Scientist: What is the target, and where does the binder sit on it?

Colleague: It is an ADP-ribosylglycohydrolase from Cyclobacteriaceae, possibly just one domain. A helical minibinder of 91 residues covers a site made mostly of loops and strands. All structures and binding outcomes here come from computation, not measurement.

Scientist: The target sequence is: MEEQQYCPICEQEVHYSSRYPKHLCSSCMDLCSDAEGRPLAFYNISIIGHGCQGEYKDTGERYAGDTCYVKGILCKAEEHHFGGIVVEVV

The starting binder is: SVEELSEKEIREIAEEILKIIRRLVLKYYEKYGGLSKEEVIRLLDEMERETRGNPRLKKQLVINWSRYGKGLSDEEIGRLFLERIKYEARQ

Computed backbone of the complex, before any changes:
């Protein structure tokens, strides 16, 4: 049986990951916002990854916290295994 | 900027970055100790496999390189990625 996984927001097929069963596709990650609807992006903090730091897309200002919303759904961003960023539905 | 790159360009750049990482980690790992060459190669192989199997990780490797790579020496890059693969081995 083939293992298949879908974005929990838009149902687009995503890379299978047992470690991140609720991870968003790239398109939905682009829609991250704070609770007030301001667009966010999350980045590692060094060349090798390390951590997950949110920024407001319009200003580059630091966003405090690791939670965000995509189409009204509460999500959490974190550092991916071996680096990068993953966002999952809570 | 990374947002302007095609998926093909990101894949090609990520492959170049992985080759640089491998070369620099293997060049410098003895200076920082803790792992045999065989262990370093095994961990590099694992990192490369995970990155190659996931288009999002390739893009994010390119993003991290673009955002943070300026001003790092070859030795510092080798040391940092050795540190990263050691860390991942403990997870």
């Amino acid at each position: 049986m083939e293992e298949q996984q879908y974005c929990p927001i838009c149902e687009q097929e995503v890379h299978y990951s047992s470690r991140y069963p609720k991870h968003l596709c790239s398109s939905c990650m682009d829609l991250c916002s704070d609770a007030e609807g301001r667009p966010l992006a999350f980045y590692n903090i060094s060349i090798i990854g390390h951590g997950c730091q949110g920024e407001y897309k319009d200003t580059g200002e630091r966003y405090a916290g690791d939670t965000c919303y995509v189409k009204g759904i509460l999500c959490k961003a974190e550092e991916h295994h071996f680096g990068g960023i993953v966002v999952e539905v809570v | 900027s990374v947002e302007e790159l095609s998926e093909k360009e990101i894949r090609e750049i990520a492959e170049e970055i992985l080759k640089i990482i491998r070369r620099l980690v293997l060049k410098y790992y003895e200076k920082y100790g803790g792992l045999s060459k065989e262990e370093v190669i095994r961990l590099l192989d694992e990192m490369e496999r995970e990155t190659r199997g996931n288009p999002r990780l390739k893009k994010q490797l390119v993003i991290n390189w673009s955002r943070y790579g300026k001003g790092l020496s070859d030795e510092e890059i080798g040391r940092l990625f050795l540190e990263r693969i050691k860390y991942e081995a403990r997870q």

How do they meet?

Colleague: Binder helices 3 and 4 lie against a target loop carrying I47 and I48, while helices 2 and 4 reach another carrying H81 and F82. Each design is compared with the baseline, the best one so far.

Scientist: What does R56->A do in the binder's helix 3?

Colleague: It is predicted to stabilize the complex and becomes the baseline. Arginine rests against target M29, whereas alanine has no steady partner. Elsewhere, binder K59 gains a hydrogen bond to target S26, and binder L57 replaces E46 and M47 against target F82. Removing the long side chain may let the binder settle differently.

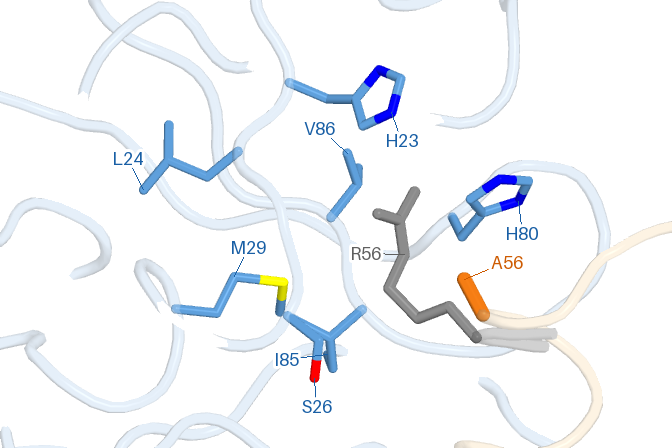
R56->A near target S26 and M29, with the old side chain gray, the new one orange and target residues blue. Here and below, any dashes link polar atoms that lie close in one sampled model; the description keeps to bonds found in a majority of the models.

Scientist: How about N54->H/G69->I/F81->D?

Colleague: That design ranks far lower, with no reliable placement on the target. In the baseline, loop residues N54 and G69 touch target H15 and graze target I47, respectively, while F81 in helix 4 covers target I47 and I48. A charge against those isoleucines is plausibly costly, but the changes aren't separated.

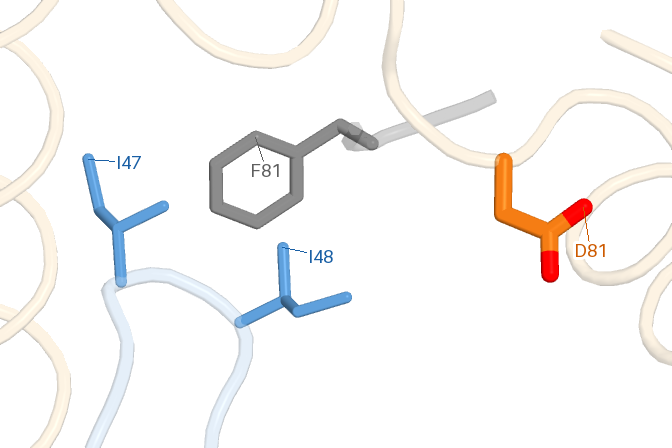
F81->D beside target I47 and I48, overlaid on the baseline pose.

Scientist: And N64->L, in helix 3?

Colleague: The modelled interface deteriorates. Leucine still touches target N44 and I47, but cannot make asparagine's hydrogen bond to N44. The side chains are similar in size, which suggests the polar amide matters.

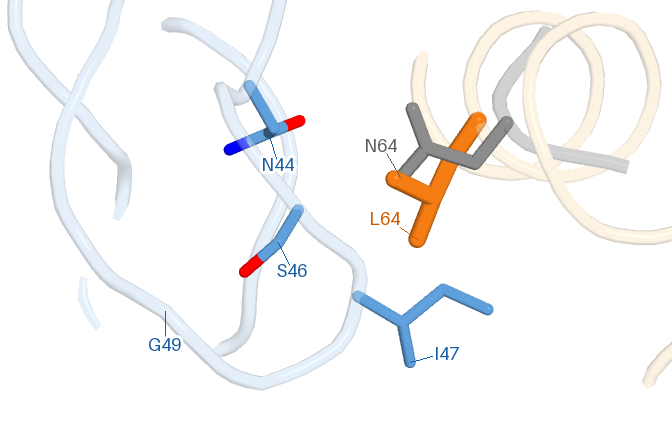
N64->L with target N44 and I47.

Scientist: What happens with R84->V, in helix 4?

Colleague: It is predicted to be deleterious. Valine keeps the contact with target I48 but gives up arginine's hydrogen bond to the backbone of target F82. Binder Q91 also loses its bond to target H81.

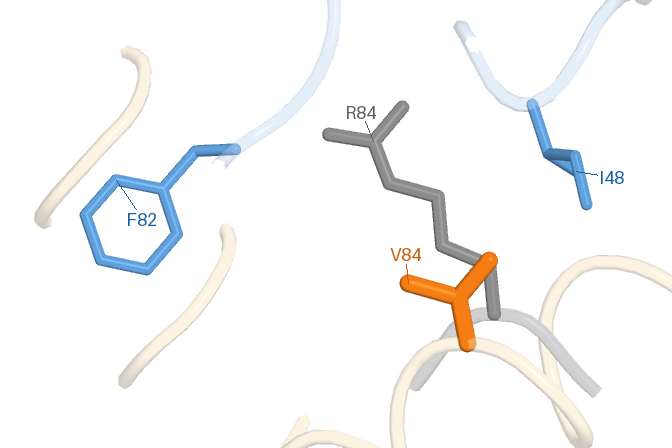
R84->V with target I48 and F82.

Scientist: What about Y68->Q, in helix 3?

Colleague: It ranks lower. Tyrosine lies along target N44 through I47 and hydrogen-bonds to the N44 backbone. Glutamine touches only S46 and I47 and lacks that bond, so a flexible amide seems a poor substitute for the broad ring and its hydroxyl.

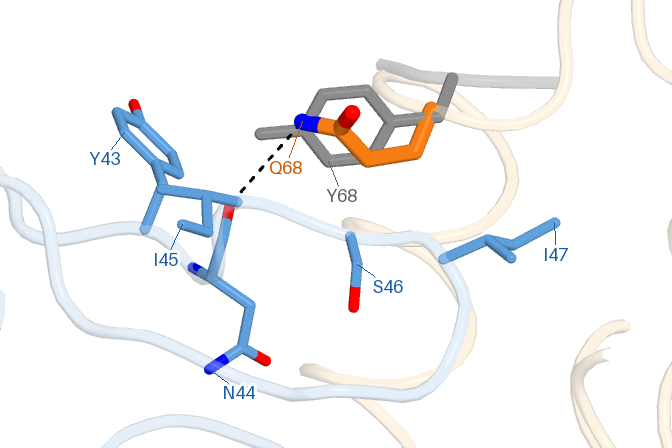
Y68->Q along target Y43 through I47.

Scientist: And W65->A, on the same helix?

Colleague: This change is predicted to destabilize the complex. Tryptophan leans on target I47, which alanine hardly reaches, probably leaving that hydrophobic side chain less covered. Hydrogen bonds to target S26 and H81 also disappear.

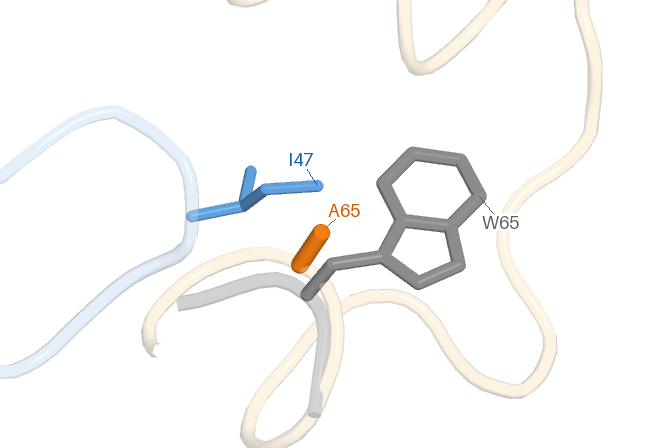
W65->A beside target I47.

Scientist: How does R67->L/Y68->L/R84->I fare?

Colleague: It ranks far lower, and no dependable bound arrangement emerges. In the baseline, R67 in helix 3 lies against target Y43 and forms a salt bridge with target E55, while Y68 and R84 bond to the target backbone. Aliphatic side chains can make none of these polar links, a likely combined cost.

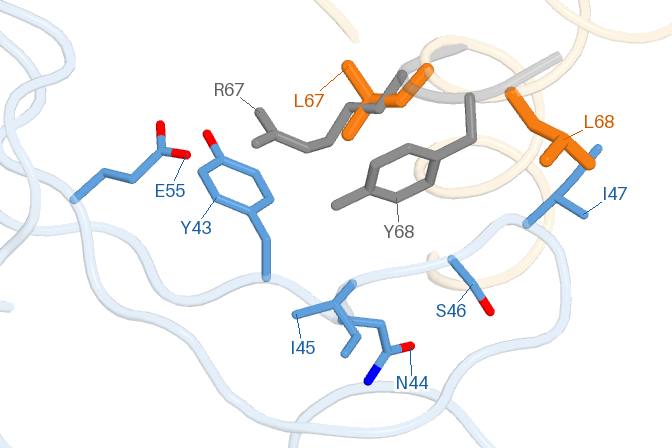
R67->L/Y68->L overlaid on the baseline pose, near target Y43, N44 and E55.

Scientist: And Y68->F/R84->I/Q91->L?

Colleague: The combination is predicted to be strongly deleterious, leaving the binder's position uncertain. Phenylalanine keeps the ring but lacks the hydroxyl for bonding to target N44's backbone. R84 and the terminal Q91 lose the groups that bond to target F82 and H81. No one loss can be singled out.

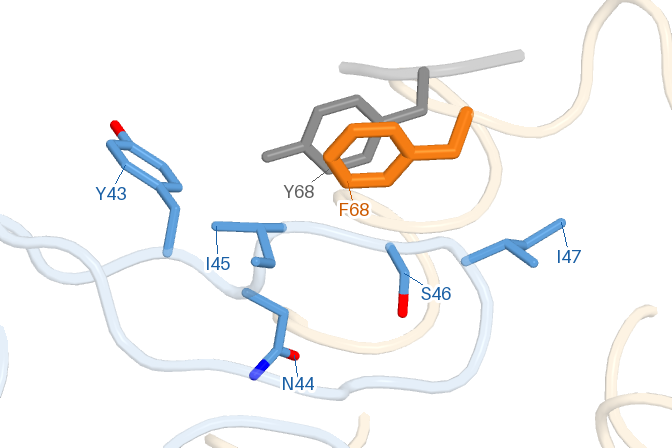
Y68->F along target Y43 through I47.

Scientist: What does N64->F do?

Colleague: It is predicted to destabilize the complex greatly, and no trustworthy pose remains. Asparagine fits against target N44 and I47. A phenyl ring cannot keep the hydrogen bond to N44 and may crowd the loop.

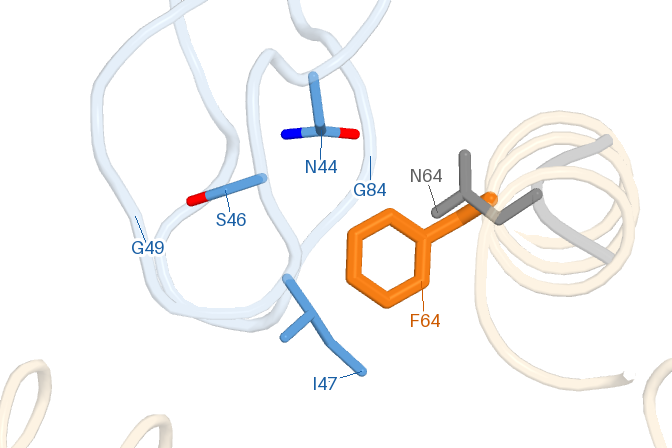
N64->F among target N44, I47 and G84.

Scientist: And N64->Y?

Colleague: It also ranks far lower, without a convincing placement. Tyrosine can hydrogen-bond, but its hydroxyl sits much farther out than the amide that meets target N44. Together with leucine and phenylalanine, this suggests the position needs both compactness and polarity.

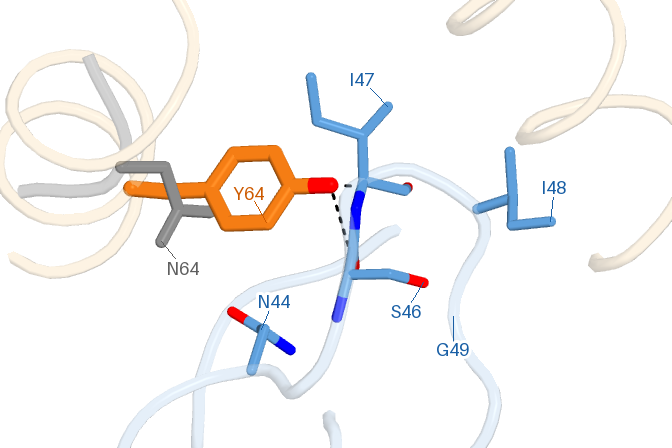
N64->Y among target N44, I47 and I48.

Scientist: What about R84->A?

Colleague: The modelled interface deteriorates. Alanine still touches target I48, but the bond to target F82's backbone goes, as does binder Q91's bond to target H81. As with valine, nonpolar contact apparently cannot replace arginine's long reach and polar tip.

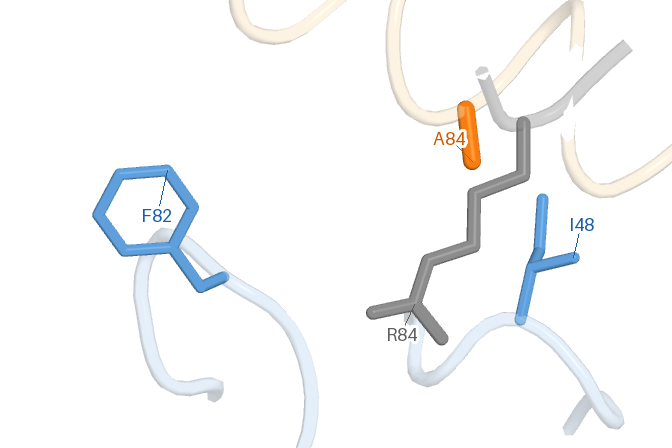
R84->A with target I48 and F82.

Scientist: How does N54->T/L80->Q/E88->W compare?

Colleague: It is predicted to be neutral, so the baseline stays. Threonine keeps the contact with target H15. In helix 4, Q80 sits against target I47 and I48, which leucine only grazes. Where E88 brushes target F82, tryptophan contacts both H81 and F82 and bonds to the H81 backbone. Hydrogen bonds lost from binder K59 and Q91 may offset these gains.

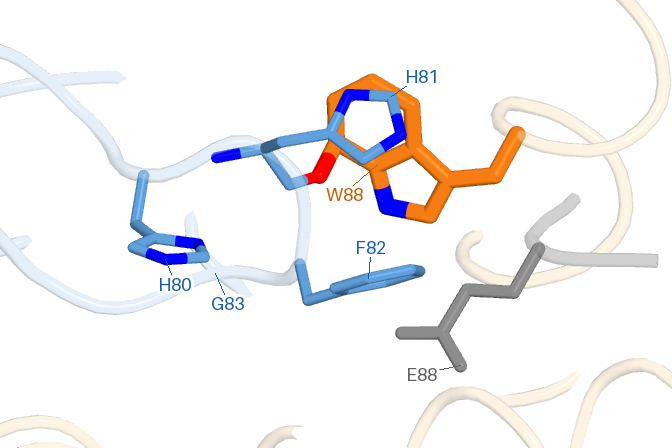
E88->W beside target H81 and F82.

Scientist: And Y87->E, in helix 4?

Colleague: The modelled interface improves, and this change joins R56->A in the baseline. Tyrosine has no steady target contact, whereas glutamate touches target H50 and hydrogen-bonds to it, plausibly because a carboxylate readily accepts a bond from histidine. Binder E46 also gains a bond to target H81 and, with M47, returns to target F82.

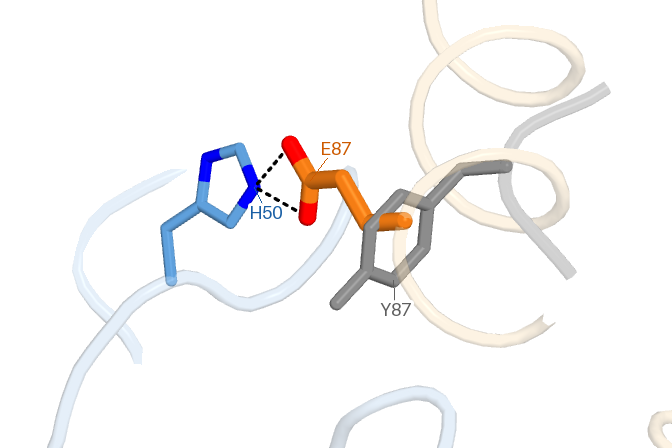
Y87->E beside target H50.

Scientist: What comes of E46->F/L80->V/R84->K?

Colleague: The design ranks lower. In helix 2, phenylalanine loses E46's contacts with target H81 and F82. Valine, like leucine, touches target I48. In this baseline, R84 contacts target I48, H50 and F82 and forms a salt bridge with target E79. Lysine bonds to the I48 and F82 backbones but covers less and lacks that bridge. Losses at either position could matter.

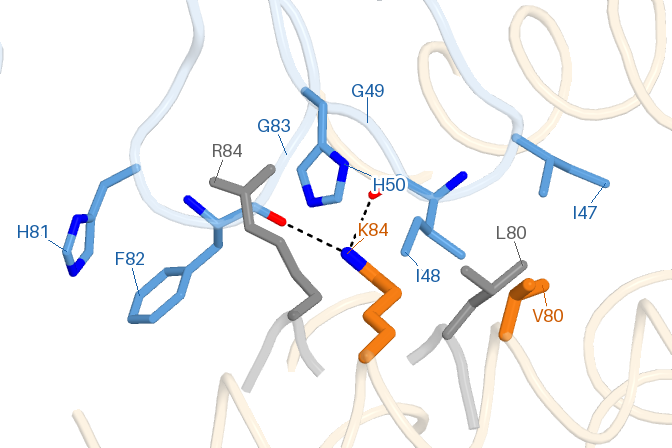
L80->V/R84->K near target I48, H50 and F82.

Scientist: And E46->K alone?

Colleague: It is predicted to be strongly deleterious. Lysine stays against target F82 but loses the hydrogen bond to target H81, and binder E88 loses its bond to H81 too. A positive charge may disturb the polar network around that histidine.

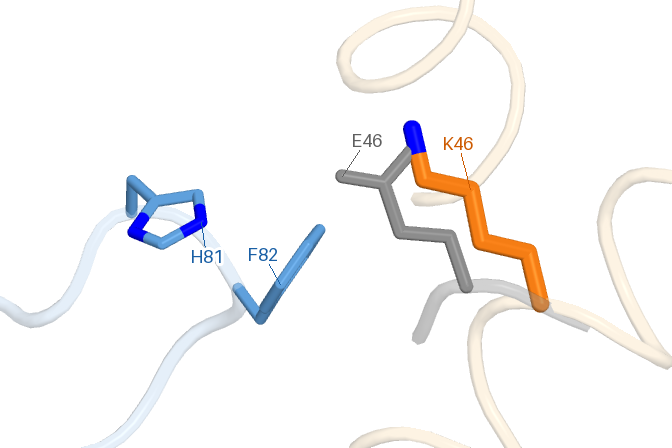
E46->K beside target H81 and F82.

Scientist: What about L57->V/R67->E/L80->P?

Colleague: The modelled interface deteriorates sharply. In helix 3, valine keeps target H80 but loses G84. Glutamate loses R67's contacts with target Y43 and E55, and E55 may repel it. Proline still touches target I48 but could distort helix 4. Their separate costs are unknown.

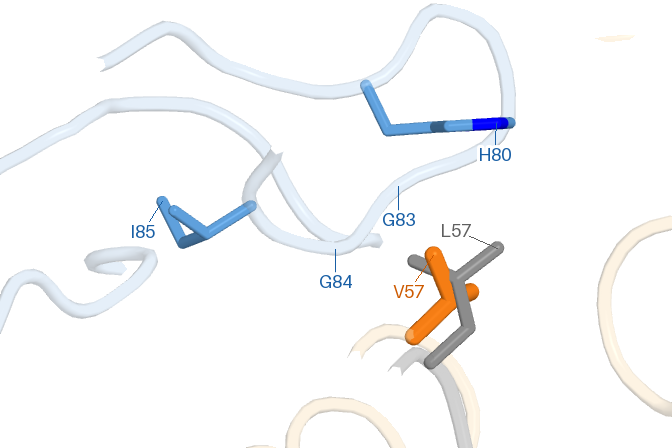
L57->V near target H80 and G84.

Scientist: How does W65->M/E83->L/E88->S do?

Colleague: It is predicted to be beneficial, and all three changes enter the baseline. Methionine preserves tryptophan's contact with target I47. In helix 4, leucine settles against target I48, which E83 only skims, a plausible hydrophobic match. Serine, like E88, touches target H81 and F82 and bonds to H81, but trades a bond to the F82 backbone for one to the H81 backbone. The credit belongs to the set, which ranks higher despite losing binder E46's bond to H81.

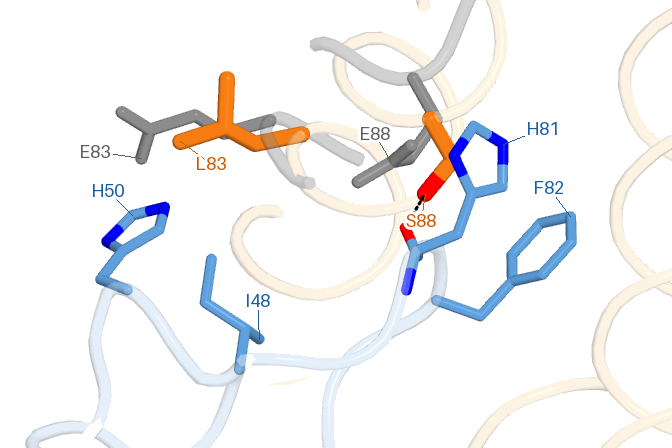
E83->L/E88->S with target I48, H81 and F82.

Scientist: And A56->W/N64->Y/S88->L?

Colleague: That design ranks far lower and has no well-defined pose. Tryptophan may crowd target S26 and M29, where A56 now nestles, and leucine removes serine's hydroxyl beside target H81. Tyrosine again displaces the amide bonded to target N44. Its earlier result alone suggests it could be enough to explain this one.

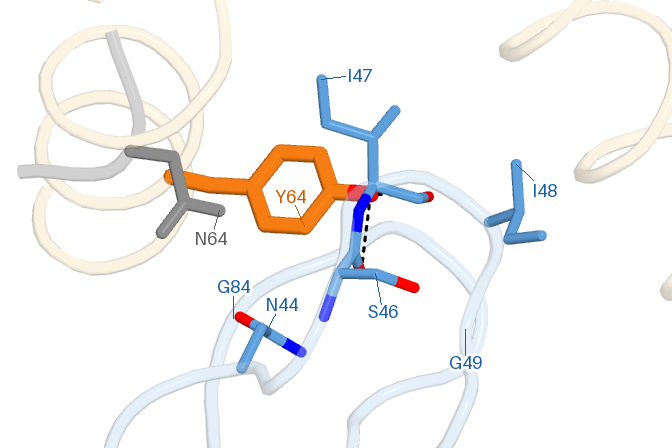
N64->Y among target N44, I47 and G49.

Scientist: Which design ranks highest overall?

Colleague: The one carrying R56->A/W65->M/E83->L/Y87->E/E88->S, which ranks far above the start and has a confidently predicted interface. Its sequence is: SVEELSEKEIREIAEEILKIIRRLVLKYYEKYGGLSKEEVIRLLDEMERETRGNPALKKQLVINMSRYGKGLSDEEIGRLFLLRIKESARQ

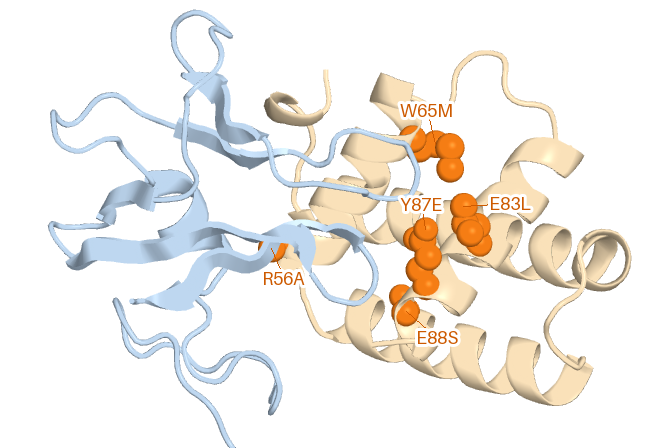
The final complex, with the target pale blue, the binder pale orange and side chains that differ from the start as orange spheres.

Scientist: So what does this target want from a binder?

Colleague: The predictions favor hydrophobic cover for target I47 and I48, supplied by binder M65, L72, L80, F81 and L83. Around that patch they favor well-placed polar groups: compact N64 for target N44, Y68's ring and hydroxyl along the same loop, R67 for target Y43 and E55, R84 for the target backbone and E79, and E87 for target H50. Small side chains suit binder position 56 and, at least in combination, 88.

They disfavor aromatic bulk or loss of polarity at binder position 64, shorter side chains at 84, glutamine at 68, alanine at 65 and lysine at 46. Acidic residues at 67 or 81 and proline at 80 also look risky, though that evidence comes only from combined changes.